Antibody recognition of coenzyme F420 hydrogenase subunit delta

The target is coenzyme F420 hydrogenase subunit delta (FrhD) from Methanocaldococcus jannaschii.

Target sequence: MNETMKAEIESQDDELFDLTPSYLKKEIMVLACGNILFADDGFSVHVIEKLNKILTDKEKQKIALVDAGAGAPQQVLTLIDENSKTKKIIVVDVIDWGIKPGEIKIIEKDELPNPKYHRLDSHDWPLAPLLREVAEKYNIEVKVVGCQAKYISEPDVYIGLSEEVEKAVDKAVEIILRELRGD

Starting antibody Fv, numbered sequentially along each chain: VH: QVQLVQSGAEVKKPGASVKVSCKASGYTFTGYYMNWVRQAPGQGLEWMGDINPRSGGTNYDEKFQGRVTMTRDTSISTAYMELSRLRSDDTAVYYCARGYIRFWSGYMDVWGQGTTVTVSS VL: DIQMTQSPSFLSASVGDRVTITCRASQGISSYLAWYQQKPEKAPKRLIYAASRLQSGVPSRFSGSGSGTEFTLTISSLQPEDFATYYCQQYNSYPYTFGQGTKLEIK

The predicted pose of the binder on its target:
Amino acid sequence: MNETMKAEIESQDDELFDLTPSYLKKEIMVLACGNILFADDGFSVHVIEKLNKILTDKEKQKIALVDAGAGAPQQVLTLIDENSKTKKIIVVDVIDWGIKPGEIKIIEKDELPNPKYHRLDSHDWPLAPLLREVAEKYNIEVKVVGCQAKYISEPDVYIGLSEEVEKAVDKAVEIILRELRGD
Amino acid sequence: QVQLVQSGAEVKKPGASVKVSCKASGYTFTGYYMNWVRQAPGQGLEWMGDINPRSGGTNYDEKFQGRVTMTRDTSISTAYMELSRLRSDDTAVYYCARGYIRFWSGYMDVWGQGTTVTVSS
Amino acid sequence: DIQMTQSPSFLSASVGDRVTITCRASQGISSYLAWYQQKPEKAPKRLIYAASRLQSGVPSRFSGSGSGTEFTLTISSLQPEDFATYYCQQYNSYPYTFGQGTKLEIK
Repeated sequence: MNETMKAEIESQDDELFDLTPSYLKKEIMVLACGNILFADDGFSVHVIEKLNKILTDKEKQKIALVDAGAGAPQQVLTLIDENSKTKKIIVVDVIDWGIKPGEIKIIEKDELPNPKYHRLDSHDWPLAPLLREVAEKYNIEVKVVGCQAKYISEPDVYIGLSEEVEKAVDKAVEIILRELRGD
Repeated sequence: QVQLVQSGAEVKKPGASVKVSCKASGYTFTGYYMNWVRQAPGQGLEWMGDINPRSGGTNYDEKFQGRVTMTRDTSISTAYMELSRLRSDDTAVYYCARGYIRFWSGYMDVWGQGTTVTVSS
Repeated sequence: DIQMTQSPSFLSASVGDRVTITCRASQGISSYLAWYQQKPEKAPKRLIYAASRLQSGVPSRFSGSGSGTEFTLTISSLQPEDFATYYCQQYNSYPYTFGQGTKLEIK
């Protein structure tokens, strides 16, 4: 069970007329993509689970840890508008970059594809160009922390990371903490 | 093993429609875009559009807007491309090709075997 | 739309030759470029993605380079099985677009 997501997706009952998701009321979003059921595809979930244990309660007032799964990160991004408090998005995912398994690639906003003639009202967009368009529209800082997977077990269920990707979890956490704390 | 297996060759008359199927196996169907690319005899590759199989939403090249419909049935991991009001210059091999839906999308890593569609009067 | 222009469109070469195929984008596409090999009557096969990353199982004699608007596919020592048509493809923006192809034939 992903208790981190339940803790960070707060009920809006405290503000009777405010239906804004709680993760959009915080300045920094750490967006985890992938599915813990498919071996290395669970990398980002392990990263945010460790971050949840390390971040202080004061830091969590400004930082949302969001587990969007393999299929929903576009839905998270499409809810951002001019009223959202989001100033920085850190995306955590596995990548297919052709580098050694467990190696981490950091990607900045202007390295993302630029989706020409796309509309923001659709969940049909590829994640990277959507991220760039949303970030440019609302002046949001972006960093992508991608780990080269070794093994994704899909469609077979296998819970657990390869050795190389498991070692990368701590490295990714260190990189993300430096970003969150201004180092 | 990731595989895309397409339906068989079709012969059509101008004005008809054709619907090509692409059955996926060996991966989670809803985790990848399905692209459709065609190739006229002796010509290059032409991207027609893609579909997000989770949502069913589509992106078409403007050239085909209004004539192409891409759909899918997630219960049988199958994508479909329908091209209507066929003309002789629609004669081509039609390929399905998957692309990663999450971060590194747009290149096509696995292709179907192709479906030849011949439009002749 | 981003136009992709390959050069040359046709190339005749001998086994053992080093060949270079270039691909130019009408706008900057960063490194969002793939190369495909297609043999007659077959589906294309991805060789390279992200401009320079070799697909697993592709022989090391293939290499890619470039960023922005100018890209190169190099085959360091041609083998008999390399005679095919090669396509570049940008995936920076919709619509995705291919170069017109480079047909590589035995001399």

All structures and outcomes are computed predictions, and none has been confirmed by experiment.

Next to the starting baseline, the candidate with heavy-chain Gly31Ser, Ile101Tyr and Ser105Gly is predicted to bind about equally well. Ser31 adds a hydrogen bond to target Glu154. Where Ile101 only grazes target Gln74 and Leu127, tyrosine hydrogen-bonds to the target backbone at Ala70 and Gly71, while position 105 remains marginal. Light-chain Tyr32 loses its bond to target Glu111, perhaps offsetting these gains, and the baseline stands.

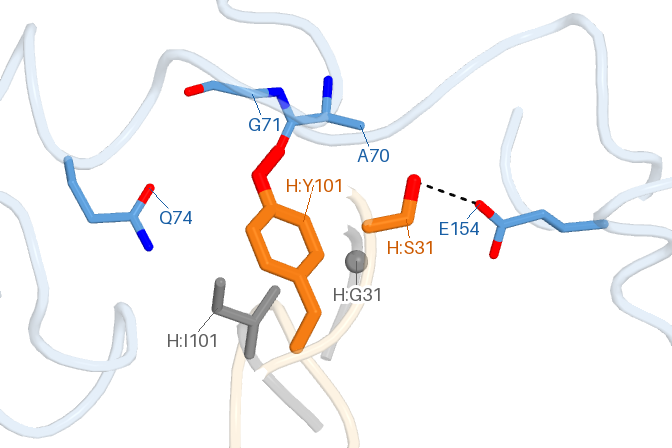
Heavy-chain Ile101Tyr and Gly31Ser, with old side chains in gray, new ones in orange, and target Ala70, Gly71, Gln74 and Glu154 in blue. Only one of the repeated predictions is pictured each time, with dashes for its possible hydrogen bonds; the text follows the consensus of the predictions, so the two can differ.

In the next candidate, heavy-chain Asn52Tyr and Ile101Arg render the modelled antibody stickier toward the target. Either residue at position 52 rests against target Asp124. Arg101, however, forms salt bridges with target Asp41 and Glu154 and lies against target Ile152. Charge pairing in this acidic region is a plausible cause, although the substitutions are not separated. Both enter the baseline.

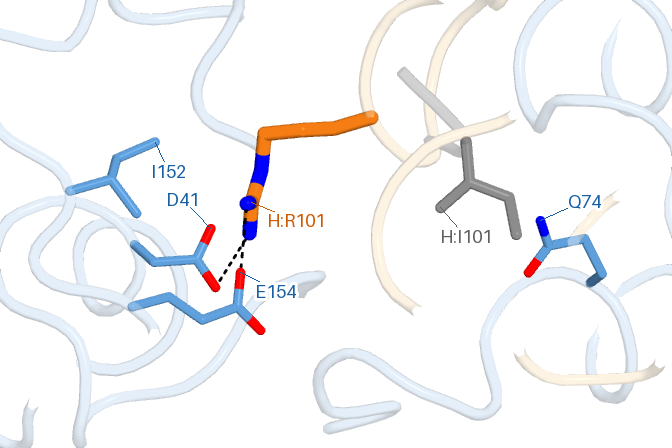
Heavy-chain Ile101Arg with target Asp41, Gln74, Ile152 and Glu154.

The short version for heavy-chain Thr28Met and Ser105Val with light-chain Asn92Ser: far worse predicted binding. In the baseline, Thr28 touches target Glu154, Ser105 skims target Pro126, and Asn92 hydrogen-bonds to the backbone of target Asn114. The candidate cannot be placed reliably on the target, so its contacts offer no explanation. It is dropped.

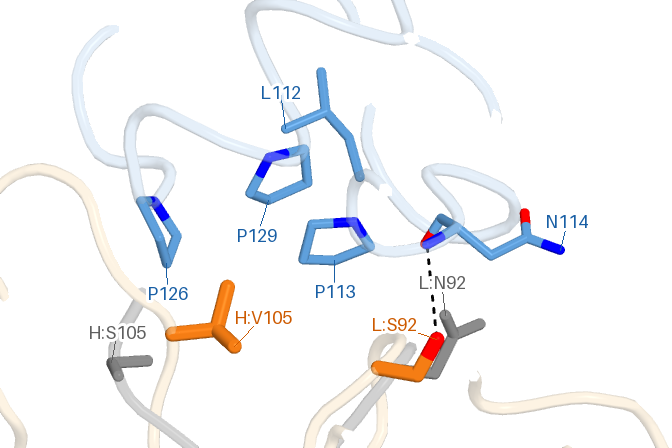
Light-chain Asn92Ser and heavy-chain Ser105Val with target Leu112, Pro113, Asn114, Pro126 and Pro129.

For predicted binding, combining heavy-chain Arg102Val and Phe103Met with light-chain Tyr49Arg and Asn92Thr is severely detrimental. Valine cannot reproduce the salt bridges from Arg102 to target Asp41 and Asp93, a plausible source of damage. But the candidate also replaces Phe103, seated among hydrophobic target residues, and Tyr49 and Asn92, which hydrogen-bond to target Asp96 and Asn114 respectively. No dependable bound structure emerges, so blame cannot be apportioned, and none of the substitutions is kept.

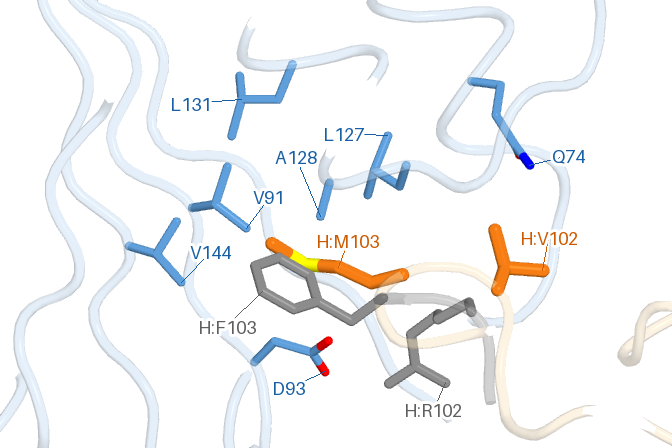
Heavy-chain Phe103Met and Arg102Val with target residues including Asp93, Leu127, Ala128 and Val144.

Here heavy-chain Tyr52Asn, Arg101Tyr and Phe103Met are examined with light-chain Arg53Ser. Predicted binding is enhanced. The restored Asn52 hydrogen-bonds to target Asp124, and Tyr101 trades the arginine's salt bridges for a hydrogen bond and close contact with target Asp41. Met103 lacks the phenylalanine's contacts with target Ile107 and Leu112, but keeps the backbone bonds to target Leu127 and Ala128. Ser53 preserves a bond to the backbone of target Trp97. The whole set enters the baseline, suggesting that positive charge at position 101 is dispensable.

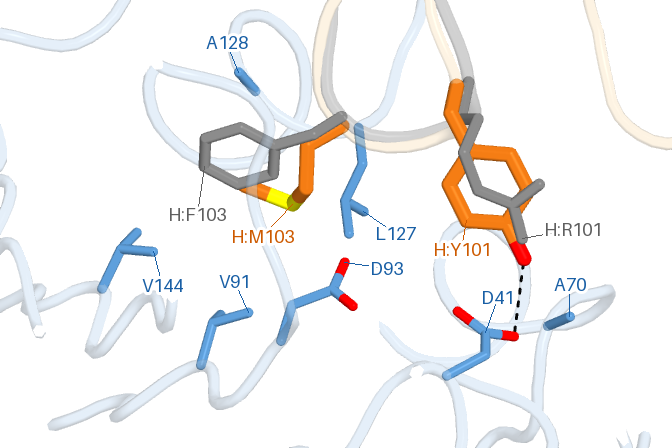
Heavy-chain Phe103Met and Arg101Tyr with target residues including Asp41, Leu127, Ala128 and Val144.

Compared with this baseline, the candidate with heavy-chain Tyr33Trp and Met108Phe is expected to bind about as well. Tyr33 hydrogen-bonds to the backbone of target Asp124 and Trp125, whereas tryptophan lies across those residues and keeps contact with target Pro126. Broader packing may roughly repay the lost bonds. Position 108 has no consistent target contact either way, and neither substitution is retained.

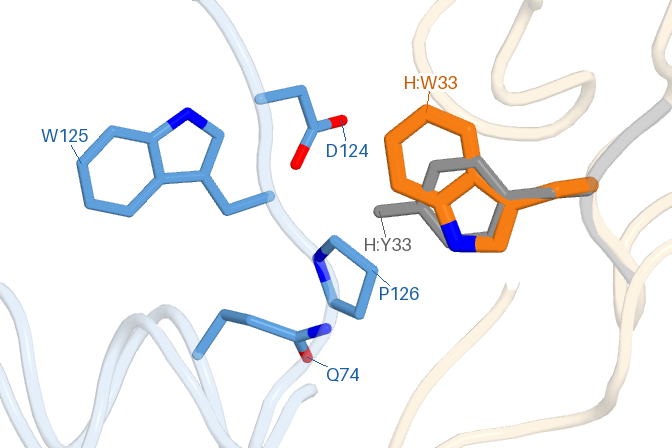
Heavy-chain Tyr33Trp with target Gln74, Asp124, Trp125 and Pro126.

Light-chain Tyr91Trp renders the antibody less sticky toward the target in the prediction. Neither ring steadily touches the target, so the effect is presumably indirect, perhaps through the larger ring displacing neighboring loops. New polar contacts appear with target Lys116 and Tyr117, while heavy-chain Arg54 leaves target Gly71 and light-chain Asn92 leaves target Pro113. Tyr91 stays.

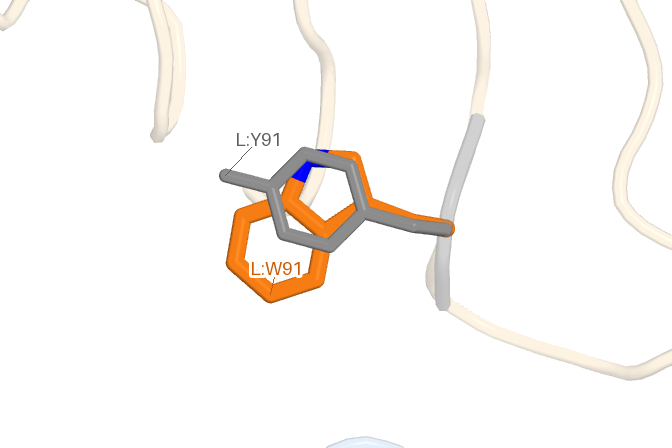
Light-chain Tyr91Trp, with no target residue near enough to be drawn.

The short version for heavy-chain Met103Ile: predicted binding is probably worse. Isoleucine still touches target Leu127 and Ala128 but loses the backbone hydrogen bonds to them, along with contact with target Val144. Neighboring heavy-chain Arg102 also loses its backbone bond to target Leu127. Branching close to the main chain may disturb this pairing. The baseline keeps methionine.

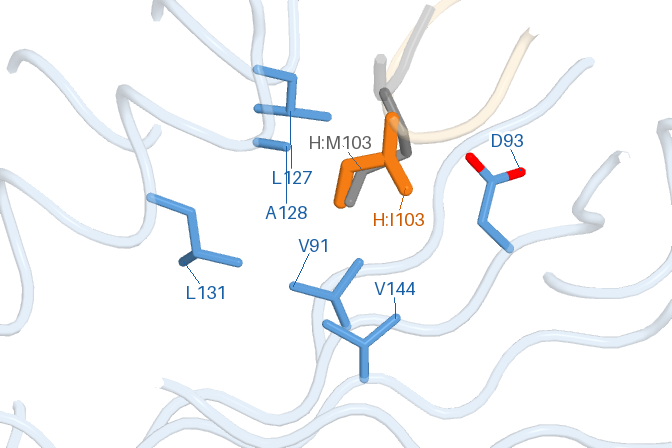
Heavy-chain Met103Ile with target Val91, Asp93, Leu127, Ala128, Leu131 and Val144.

For computed binding, the combination of heavy-chain Tyr33Trp, Met103Leu and Val110Tyr is beneficial. Leucine, which branches farther out than isoleucine, preserves the backbone bonds to target Leu127 and Ala128 and touches target Asp93 in place of Val144. Trp33 again spreads over target Asp124 to Pro126, and heavy-chain Tyr100 gains contact with target Ile95. Position 110 makes no lasting contact before or after. The credit belongs to the combination, which becomes the baseline.

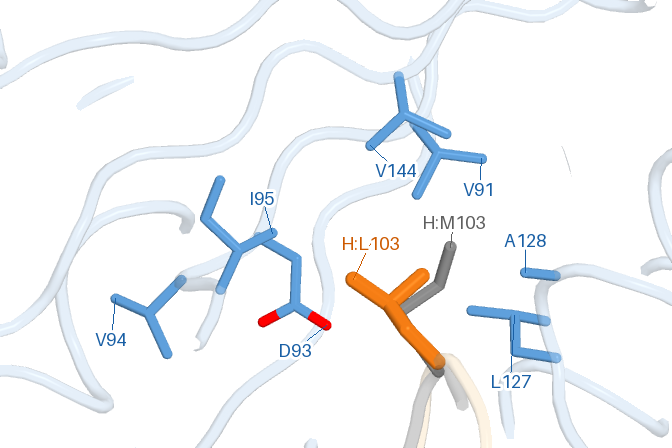
Heavy-chain Met103Leu with target residues including Asp93, Ile95, Leu127, Ala128 and Val144.

Here heavy-chain Trp33Tyr, Tyr101Thr and Tyr110Val are examined. Predicted binding is diminished. Tyr33 recovers its bonds to the target backbone, and Val110 remains without a steady partner. Thr101 gives up the tyrosine's hold on target Asp41 and Ile152 and merely brushes target Gln74 and Pro126. Threonine may be too short for this site, though the accompanying reversions could contribute. The baseline is unchanged.

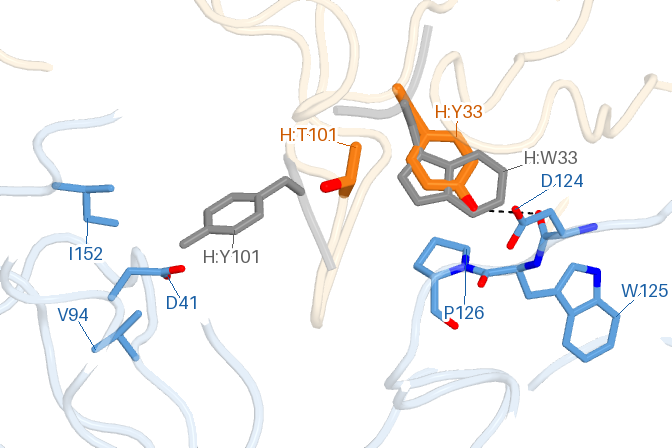
Heavy-chain Trp33Tyr and Tyr101Thr with target residues including Asp41, Asp124, Trp125, Pro126 and Ile152.

Next to the baseline, the candidate with heavy-chain Thr28Ile and light-chain Ser93Thr is predicted to bind about equally well. Ile28 exchanges the threonine's side-chain hydrogen bond to target Glu154 for one through its own backbone, and reaches target Phe38 and Pro155. Thr93 keeps the serine's bond to the backbone of target Asn114 and also touches target Tyr117. Losses elsewhere, including the packing of heavy-chain Tyr101 against target Asp41, may cancel these gains. Neither substitution is adopted.

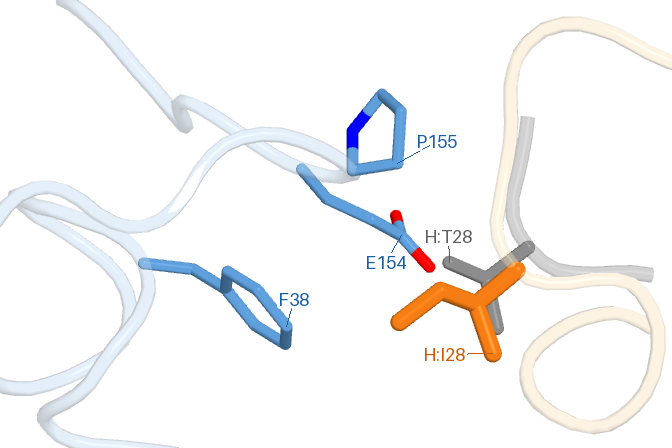
Heavy-chain Thr28Ile with target Phe38, Glu154 and Pro155.

Heavy-chain Leu103Asp renders the modelled antibody far less sticky toward the target. Aspartate hydrogen-bonds to target Gln74 and rests against target Pro126 and Leu127, but both it and heavy-chain Arg102 lose their main-chain pairing with the target. A carboxylate is costly to bury, and the leucine's site also adjoins target Asp93, so desolvation and charge repulsion probably disfavor it. Leu103 remains.

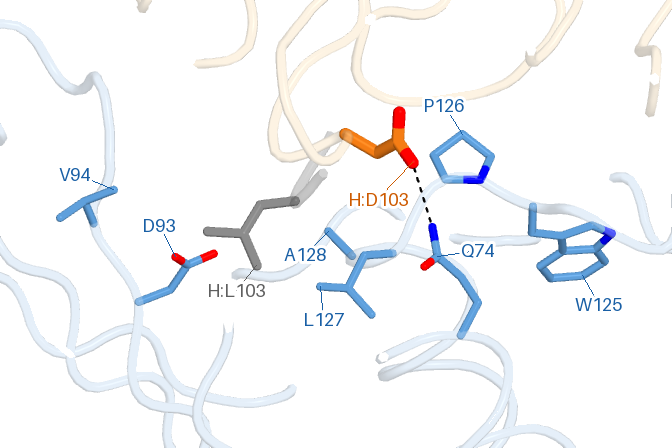
Heavy-chain Leu103Asp with target residues including Gln74, Asp93, Pro126, Leu127 and Ala128.

The short version for heavy-chain Gly31Tyr with light-chain Ser93Thr: little change in predicted binding. Where glycine has no steady partner, Tyr31 meets target Phe38, Ala70 and Glu154 and hydrogen-bonds to target Asp41. Thr93 maintains the bond to target Asn114. Heavy-chain Tyr100 and Tyr101 lose packing against target Ile95 and Asp41 respectively, so the candidate may simply redistribute contacts. It is set aside.

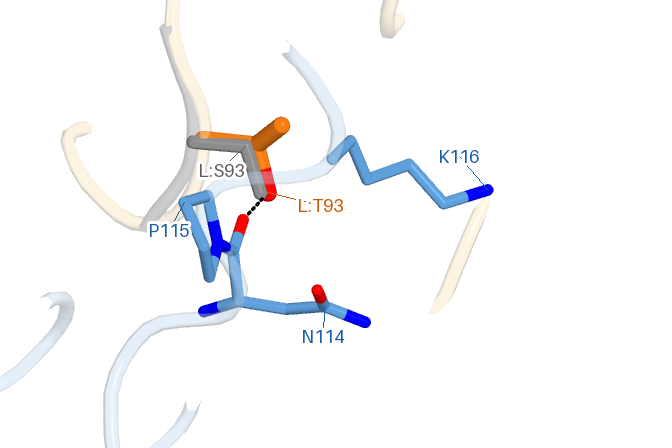
Light-chain Ser93Thr with target Asn114, Pro115 and Lys116.

For predicted binding, heavy-chain Gly31Tyr together with light-chain Tyr91Trp and Ser93Thr is roughly neutral. Tyr31 meets the same target patch, without the bond to Asp41. Thr93 keeps its hydrogen bond and leans on target Asn114 and Lys116. Trp91 now reaches target Trp97, while heavy-chain Trp104 loses contact with target Ile107. The penalty of Tyr91Trp alone is not apparent, suggesting that its companions compensate or alter its fit. The baseline holds.

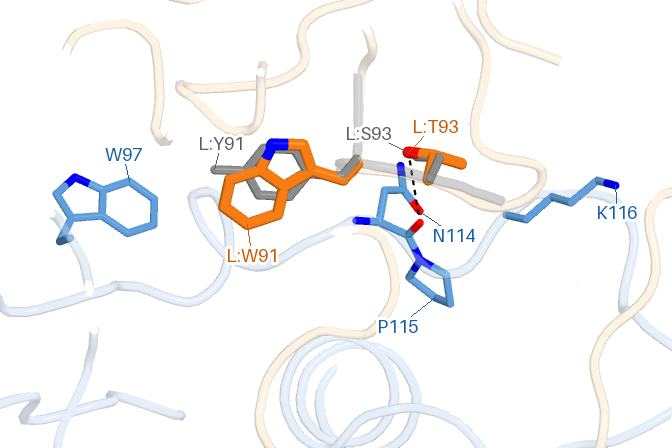
Light-chain Ser93Thr and Tyr91Trp with target Trp97, Asn114, Pro115 and Lys116.

The best design overall differs from the start by heavy-chain Tyr33Trp, Ile101Tyr, Phe103Leu and Val110Tyr and light-chain Arg53Ser. It is predicted to bind far better than the starting antibody, through a confidently modelled interface.

Final sequence: VH: QVQLVQSGAEVKKPGASVKVSCKASGYTFTGYWMNWVRQAPGQGLEWMGDINPRSGGTNYDEKFQGRVTMTRDTSISTAYMELSRLRSDDTAVYYCARGYYRLWSGYMDYWGQGTTVTVSS VL: DIQMTQSPSFLSASVGDRVTITCRASQGISSYLAWYQQKPEKAPKRLIYAASSLQSGVPSRFSGSGSGTEFTLTISSLQPEDFATYYCQQYNSYPYTFGQGTKLEIK

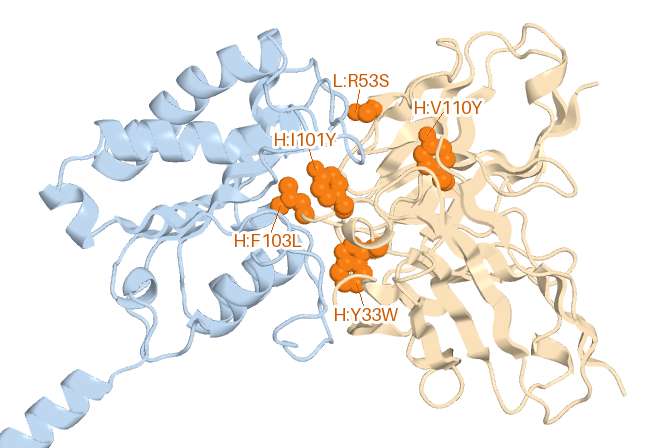
The whole final complex, with the target in pale blue, the antibody in pale orange, and side chains that differ from the start as orange spheres.

The predictions favor an interface built around heavy-chain positions 100 to 104. Position 103 suits an uncharged, hydrophobic side chain such as leucine or methionine that preserves backbone pairing with target Leu127 and Ala128. Beside it, Arg102 supplies a positive charge for target Asp41 and Asp93, and position 101 appears to want a long hydrogen-bond donor, tyrosine or arginine, that reaches target Asp41. The aromatic rings of heavy-chain Tyr100 and Trp104 and light-chain Tyr32 and Tyr49 cover the target stretch from Ile95 to Gly98, while tryptophan or tyrosine at heavy-chain position 33 meets target Asp124 to Pro126.

Extra contacts from heavy-chain positions 28 and 31 or light-chain position 93 bring no clear predicted gain in the combinations tried. The predictions weigh strongly against aspartate at heavy-chain position 103 and tentatively against isoleucine there, and they disfavor light-chain Tyr91Trp on its own. On the less direct evidence of combined substitutions, they also counsel against shortening heavy-chain residue 101 or removing the charge of heavy-chain Arg102.